Client: The target, a DUF2642 domain-containing protein from Bacillaceae, has a lone tryptophan on a strand in the binding site. My binder is a nanobody, and both chains are numbered sequentially.

Target: MEKNYPSFIHLIDSYLYETLKQLNQKEVIVQTTKGTVSGYLKKVMPDHIVVYSGGSDFHIRIQQIVWVIPKR

Starting nanobody: QVQLQESGGGLVQAGGSLRLSCAVSGSISSIYFLGWYRQAPGKQREFVASISSGGRTVYRDSVKGRFTISRDNAKNTVYLQMNSLKPEDTAVYYCNALDILSPSDGRFRLYWGQGTQVTVSS

Predicted complex (target, then binder):
Amino acid sequence: MEKNYPSFIHLIDSYLYETLKQLNQKEVIVQTTKGTVSGYLKKVMPDHIVVYSGGSDFHIRIQQIVWVIPKR
Amino acid sequence: QVQLQESGGGLVQAGGSLRLSCAVSGSISSIYFLGWYRQAPGKQREFVASISSGGRTVYRDSVKGRFTISRDNAKNTVYLQMNSLKPEDTAVYYCNALDILSPSDGRFRLYWGQGTQVTVSS
């Protein structure tokens, strides 16, 4: 494999991922392509996040995330 | 203060194309999301497409491959190119900006345009 392969290894907006890391362990509102999830941002990985809401862990692929903001 | 001005809506036959424009004016921070939402009569407003300040695009599944969101940084304008239009795409389309002032402080501002009607006849 040639080393000039593009360095978009995550195929995600690096700003979105950095913002998610800053909000890790905080209450958030996540807009997805299918709706909104509100809860505790439990885990942030390069390809997905885990939001705890209503007693359940929601595993959300970063490709489906439109934006995230903290809850007040 | 951010203002959003939409244009480009109208009546088009199924299979046709329209291009929506949204001019963004005022002060916006370095971290923001611009997008398009739509609302048909009697239905909830739904996400259509978004583009981040970093250029990442996200689409509703039902419009992927038919709609393209883009922006012109010089004109501070976001576009929605809508191809292969279907009667199901009939709705009022809203331009939207989420301006992130401070992610760690939870400060953000959400702006909406007035909406522009898109009607796709069969």

Consultant: That is the target's Trp67, which meets the binder's Phe33, Tyr37 and Leu98. Every structure and effect on binding here comes from computation, not experiment. Each mutant is compared with the incumbent, the best design so far.

Client: Take Phe33Ile with Arg56Lys. In CDR1, Phe33 rests on target Trp67; in CDR2, Arg56 lies against target Asp13 and hydrogen-bonds to the backbone of Ile62, Gln63 and Ile65.

Consultant: Predicted binding is reduced, and no reliable pose emerges. Lysine lacks arginine's spread of hydrogen-bond donors and isoleucine has no ring, so either could be responsible.

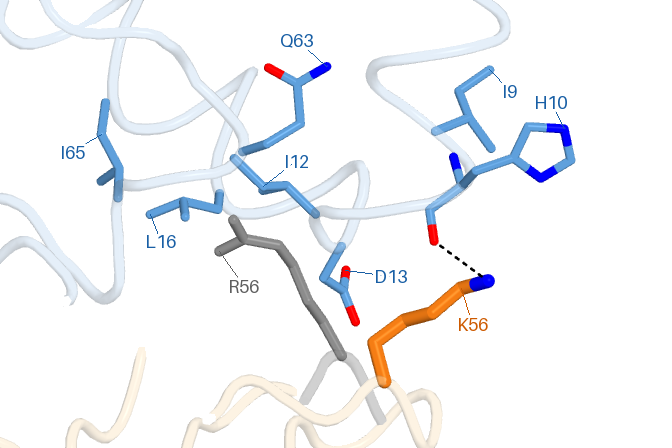
Arg56Lys near target Asp13, Gln63 and Ile65, with the old side chain gray, the new orange and the target blue. Here and below, any dashes link polar atoms that lie close in one sampled model; a bond that most other predictions lack is treated as absent in the text.

Client: What about Ile31Thr with Phe108Thr? Ile31 in CDR1 contacts target Tyr15, and Phe108 in CDR3 covers target Ile69.

Consultant: The pair reduces predicted binding and leaves the pose uncertain. Small, polar threonines probably cover these hydrophobic patches poorly.

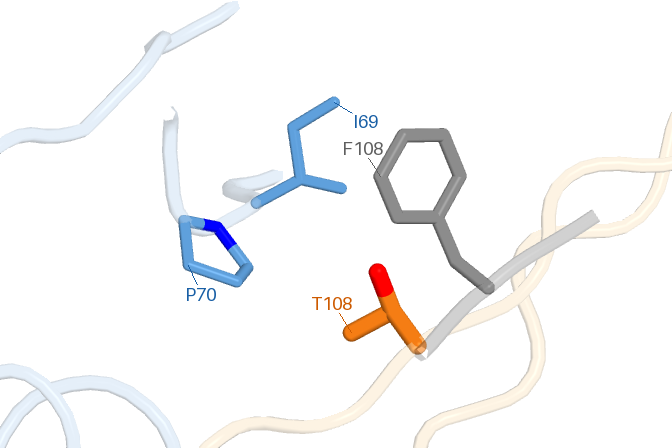
Phe108Thr beside target Ile69 and Pro70.

Client: And Pro103Ile with Ser104Lys in CDR3? Pro103 grazes target Tyr15, Thr19 and Gln22, while Ser104 has no stable partner.

Consultant: Predicted binding improves, making this the incumbent. Ile103 settles against Thr19 and Gln22, Lys104 brushes Gln22, and binder Arg56 loses its bond to Gln63. Better coverage of the target helix may explain the gain, though the mutations come together.

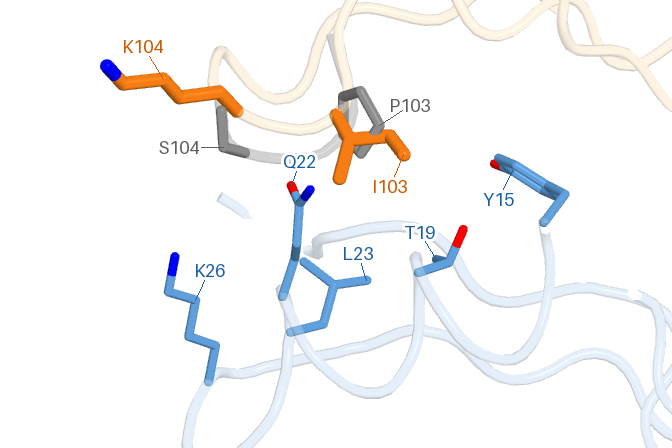
Pro103Ile and Ser104Lys by target Tyr15, Thr19 and Gln22.

Client: Phe33Asn with Ser52Thr? Phe33 sits on target Trp67, and Ser52 in CDR2 hydrogen-bonds to target Asp13.

Consultant: Predicted binding is essentially unchanged, so the incumbent stays. Thr52 keeps the bond and adds packing, while Asn33 only skims Tyr15. Binder Ile31 leaves Tyr15, but Leu110 reaches Trp67, so gains may offset losses.

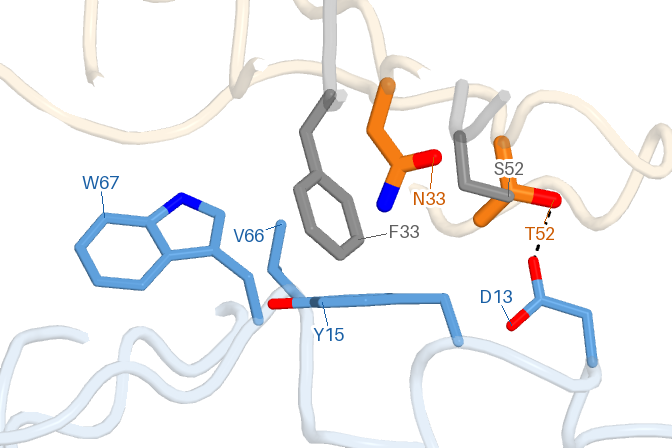
Phe33Asn and Ser52Thr with target Asp13, Tyr15 and Trp67.

Client: Arg56Tyr with Leu98Phe? Arg56 meets target Asp13 and the backbone of Ile62 and Ile65; Leu98 in CDR3 nestles against target Trp67 and Ile69.

Consultant: Predicted binding is sharply reduced, with no dependable pose. Tyrosine cannot reproduce arginine's bonding, and phenylalanine may crowd its neighbors; this mutant cannot separate the two.

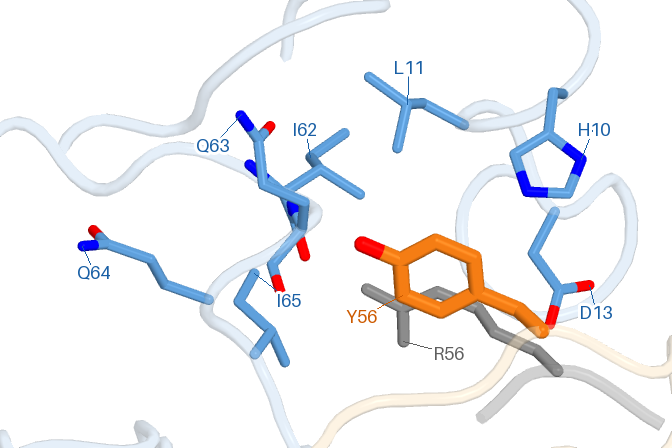
Arg56Tyr near target Asp13, Ile62 and Ile65.

Client: Ile103Tyr, where the isoleucine lies on target Thr19 and Gln22?

Consultant: That reduces predicted binding. The placement is unresolved, but a long, rigid ring may fit this helix face less well than a compact side chain.

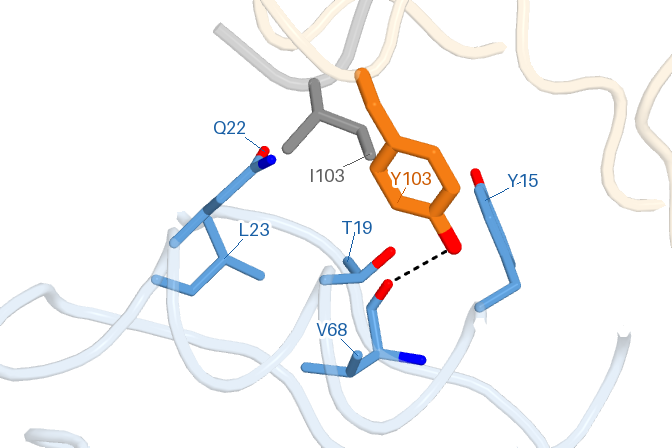
Ile103Tyr beside target Thr19, Gln22 and Leu23.

Client: Leu98Phe alone, changing the leucine against target Trp67 and Ile69?

Consultant: Predicted binding is greatly reduced, again without a trustworthy pose. This mutation could therefore account for the earlier pair's loss. The space probably suits leucine's size and branching better than a ring.

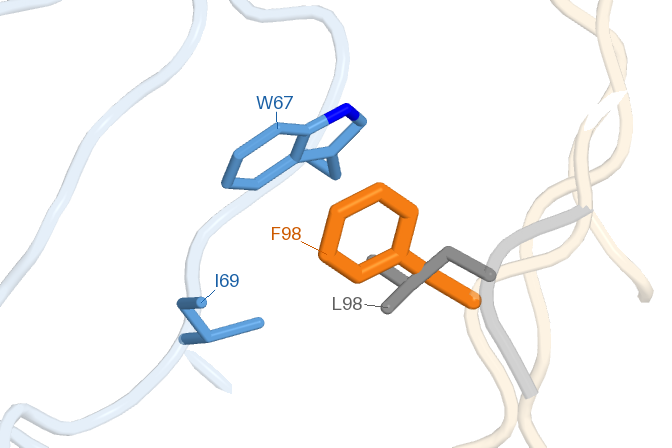
Leu98Phe with target Trp67 and Ile69.

Client: Phe108Trp, at the ring covering target Ile69?

Consultant: Here predicted binding is improved, and the mutant becomes the incumbent. Trp108 spans target Ile69, Pro70 and Arg72, hydrogen-bonds to Pro70's backbone, and bonds to Arg72 through its own backbone. Binder Ile103 also reaches target Leu23. The indole likely helps by offering both a broader surface and an NH donor.

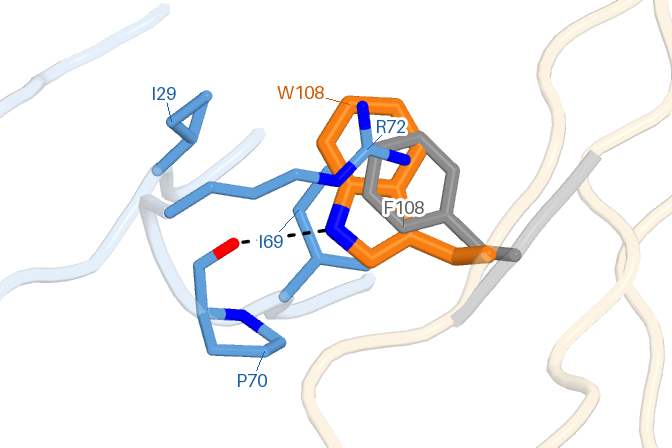
Phe108Trp against target Ile69, Pro70 and Arg72.

Client: Ser52Thr with Lys104Ser? Ser52 now has no lasting contact, and Lys104 just brushes target Gln22.

Consultant: Together they reduce predicted binding. Neither new residue holds the target. Binder Tyr32 replaces Ile31 on target Tyr15, and binder Phe33 and Tyr37 pick up Val66 and Gln31, but these shifts do not clearly explain the loss.

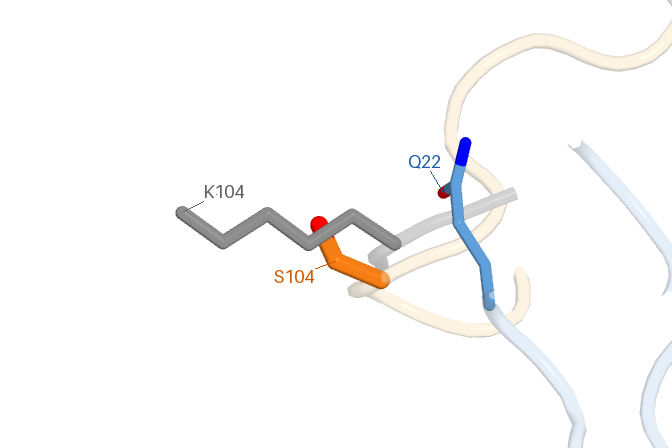
Lys104Ser near target Gln22.

Client: Ile31Leu with Ile100Pro? Ile31 rests on target Tyr15, and Ile100 in CDR3 grazes target Ile69.

Consultant: Predicted binding is reduced. Leu31 loses Tyr15, which binder Pro100 and Tyr32 take up, while Ile103 slips off target Gln22 and Leu23. Proline may reshape CDR3, although Leu31 could contribute too.

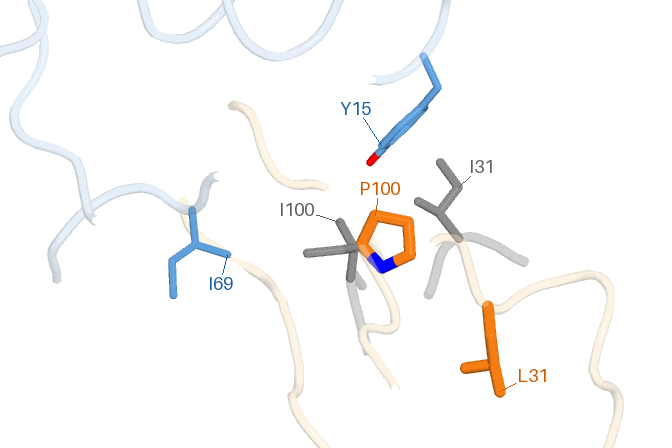
Ile100Pro and Ile31Leu with target Tyr15 and Ile69.

Client: Trp108Tyr? The tryptophan covers target Ile69, Pro70 and Arg72, with hydrogen bonds to the latter two.

Consultant: The swap reduces predicted binding. Tyr108 keeps only Ile69, and binder Ile103 drifts from Thr19 and Leu23 toward Tyr15. Like phenylalanine, tyrosine apparently cannot match the indole's coverage and bonding.

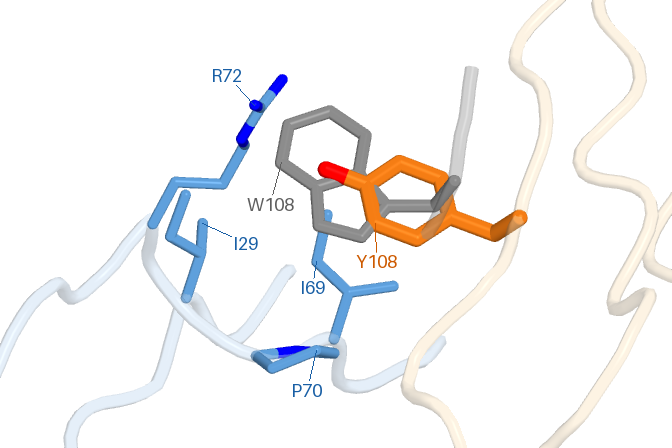
Trp108Tyr beside target Ile69, Pro70 and Arg72.

Client: Ile31Val with Phe33Tyr? These residues contact target Tyr15 and Trp67, respectively.

Consultant: Predicted binding is improved, giving a new incumbent. Val31 keeps Tyr15, while Tyr33 touches both Tyr15 and Trp67. Bridging helix and strand is a plausible benefit, but neither mutation is isolated.

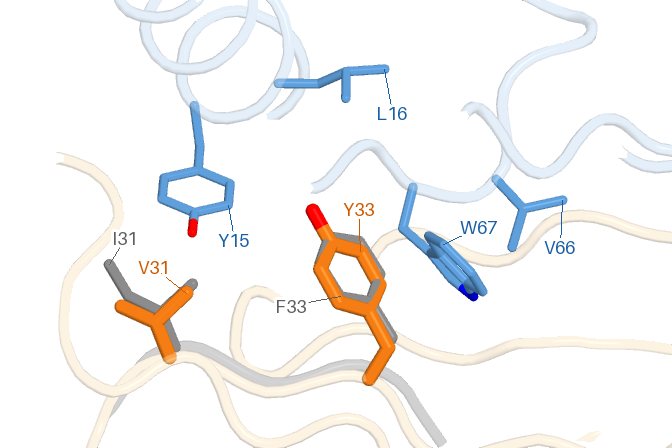
Phe33Tyr and Ile31Val with target Tyr15 and Trp67.

Client: Gly106Leu in CDR3, where glycine makes glancing contact with target Pro70 and Arg72?

Consultant: Predicted binding stays about the same, and the incumbent stands. Leu106 lies against both residues, and binder Ser52 regains its bond to Asp13. Extra contact at this edge seems to add little.

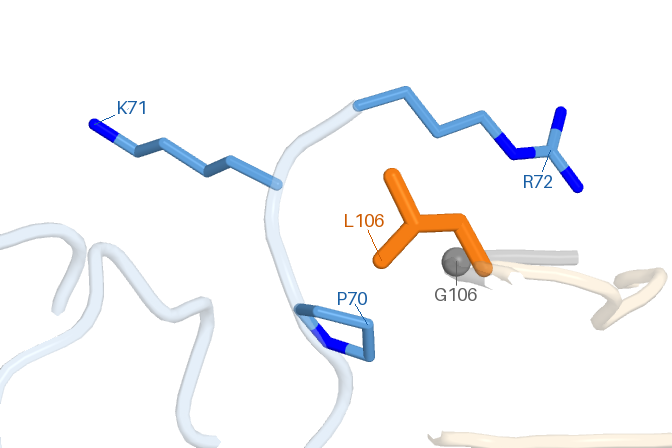
Gly106Leu by target Pro70, Lys71 and Arg72.

Client: Tyr33Asn, at the ring between target Tyr15 and Trp67?

Consultant: It reduces predicted binding. Asn33 keeps Trp67 but loses Tyr15, which binder Tyr32 now touches. The missing bridge may be the cost: phenylalanine never made it, which could explain why asparagine was tolerated earlier.

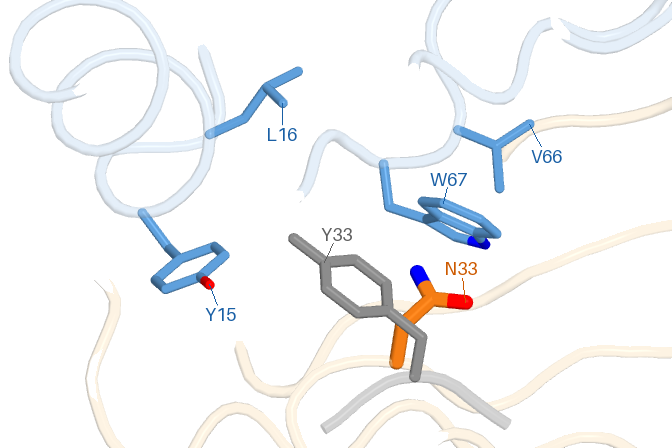
Tyr33Asn near target Tyr15, Val66 and Trp67.

Client: Arg56Trp with Leu98Arg? Arg56 bonds to the backbone of target Ile62 and Ile65, and Leu98 contacts target Trp67 and Ile69.

Consultant: There is a large reduction in predicted binding, and no credible pose. Disrupted backbone bonds, a bulky charged group on a hydrophobic patch, or both could be the cause.

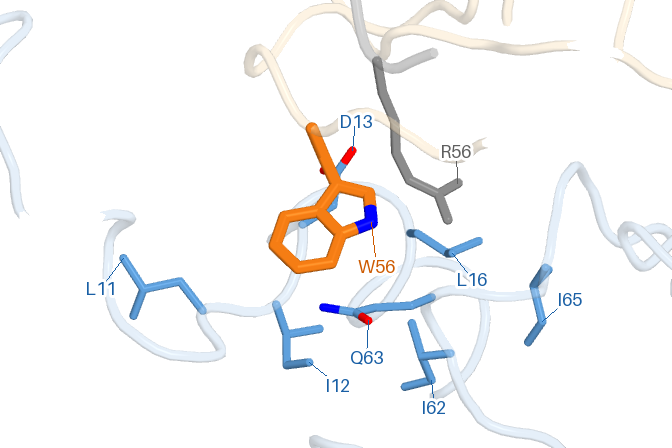
Arg56Trp near target Asp13, Ile62 and Ile65.

Client: Tyr33Asn with Lys104Ser? Tyr33 spans target Tyr15 and Trp67, while Lys104 skims target Gln22.

Consultant: Predicted binding is strongly reduced, more than with Tyr33Asn alone. Asn33 again keeps only Trp67, and Ser104 still skims Gln22, so the contacts leave the extra loss unexplained.

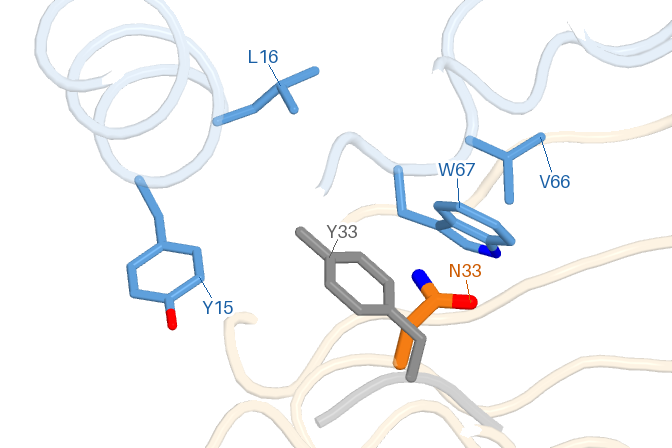
Tyr33Asn with target Tyr15, Leu16 and Trp67.

Client: And Lys104Ser by itself, given that light contact with target Gln22?

Consultant: Predicted binding is effectively unchanged, and Lys104 stays. Serine makes the same faint contact. This suggests Ile103 drove the earlier gain, although the paired mutants warn that effects need not simply add.

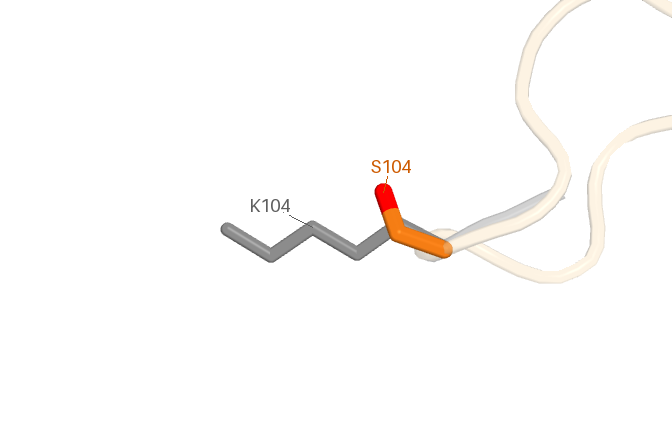
Lys104Ser, with no target residue close enough to draw.

Client: Which design comes out best overall?

Consultant: The incumbent, carrying Ile31Val, Phe33Tyr, Pro103Ile, Ser104Lys and Phe108Trp. Its predicted binding is greatly improved over the start, with moderate confidence in the modelled interface.

Final nanobody: QVQLQESGGGLVQAGGSLRLSCAVSGSISSVYYLGWYRQAPGKQREFVASISSGGRTVYRDSVKGRFTISRDNAKNTVYLQMNSLKPEDTAVYYCNALDILSIKDGRWRLYWGQGTQVTVSS

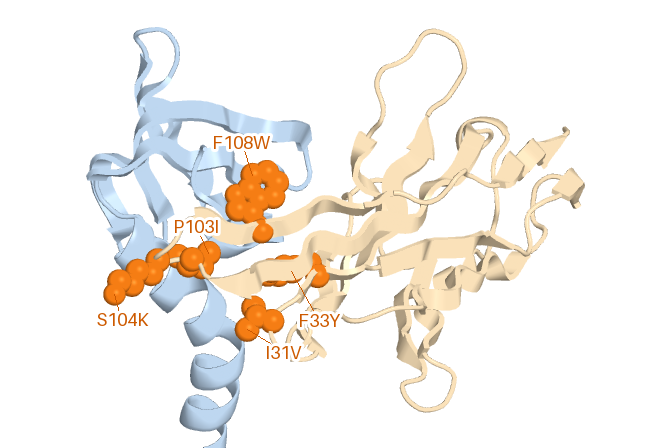
The whole final complex, with the target pale blue, the binder pale orange and side chains differing from the start as orange spheres.

Client: So what does this target want from a binder?

Consultant: The predictions favor closely fitted hydrophobic contacts supported by backbone hydrogen bonds. Along the target's strand, they favor binder Leu98 on Trp67 and Ile69, and Trp108 across Ile69, Pro70 and Arg72. On the helix, they favor compact Ile103 against Thr19, Gln22 and Leu23, and Val31 on Tyr15, with Tyr33 bridging Tyr15 and Trp67. Binder framework residues Tyr37 and Phe47 cover target Gln31, Thr33 and Val66, with CDR2's Val58 also on Val66.

Arg56, bonding to the backbone of target Ile62 and Ile65, looks worth keeping, though it is never mutated alone. Binder positions 104 and 106 appear more forgiving in single mutants. The predictions argue against phenylalanine at 98, tyrosine at 103, a smaller ring at 108, and asparagine in place of Tyr33.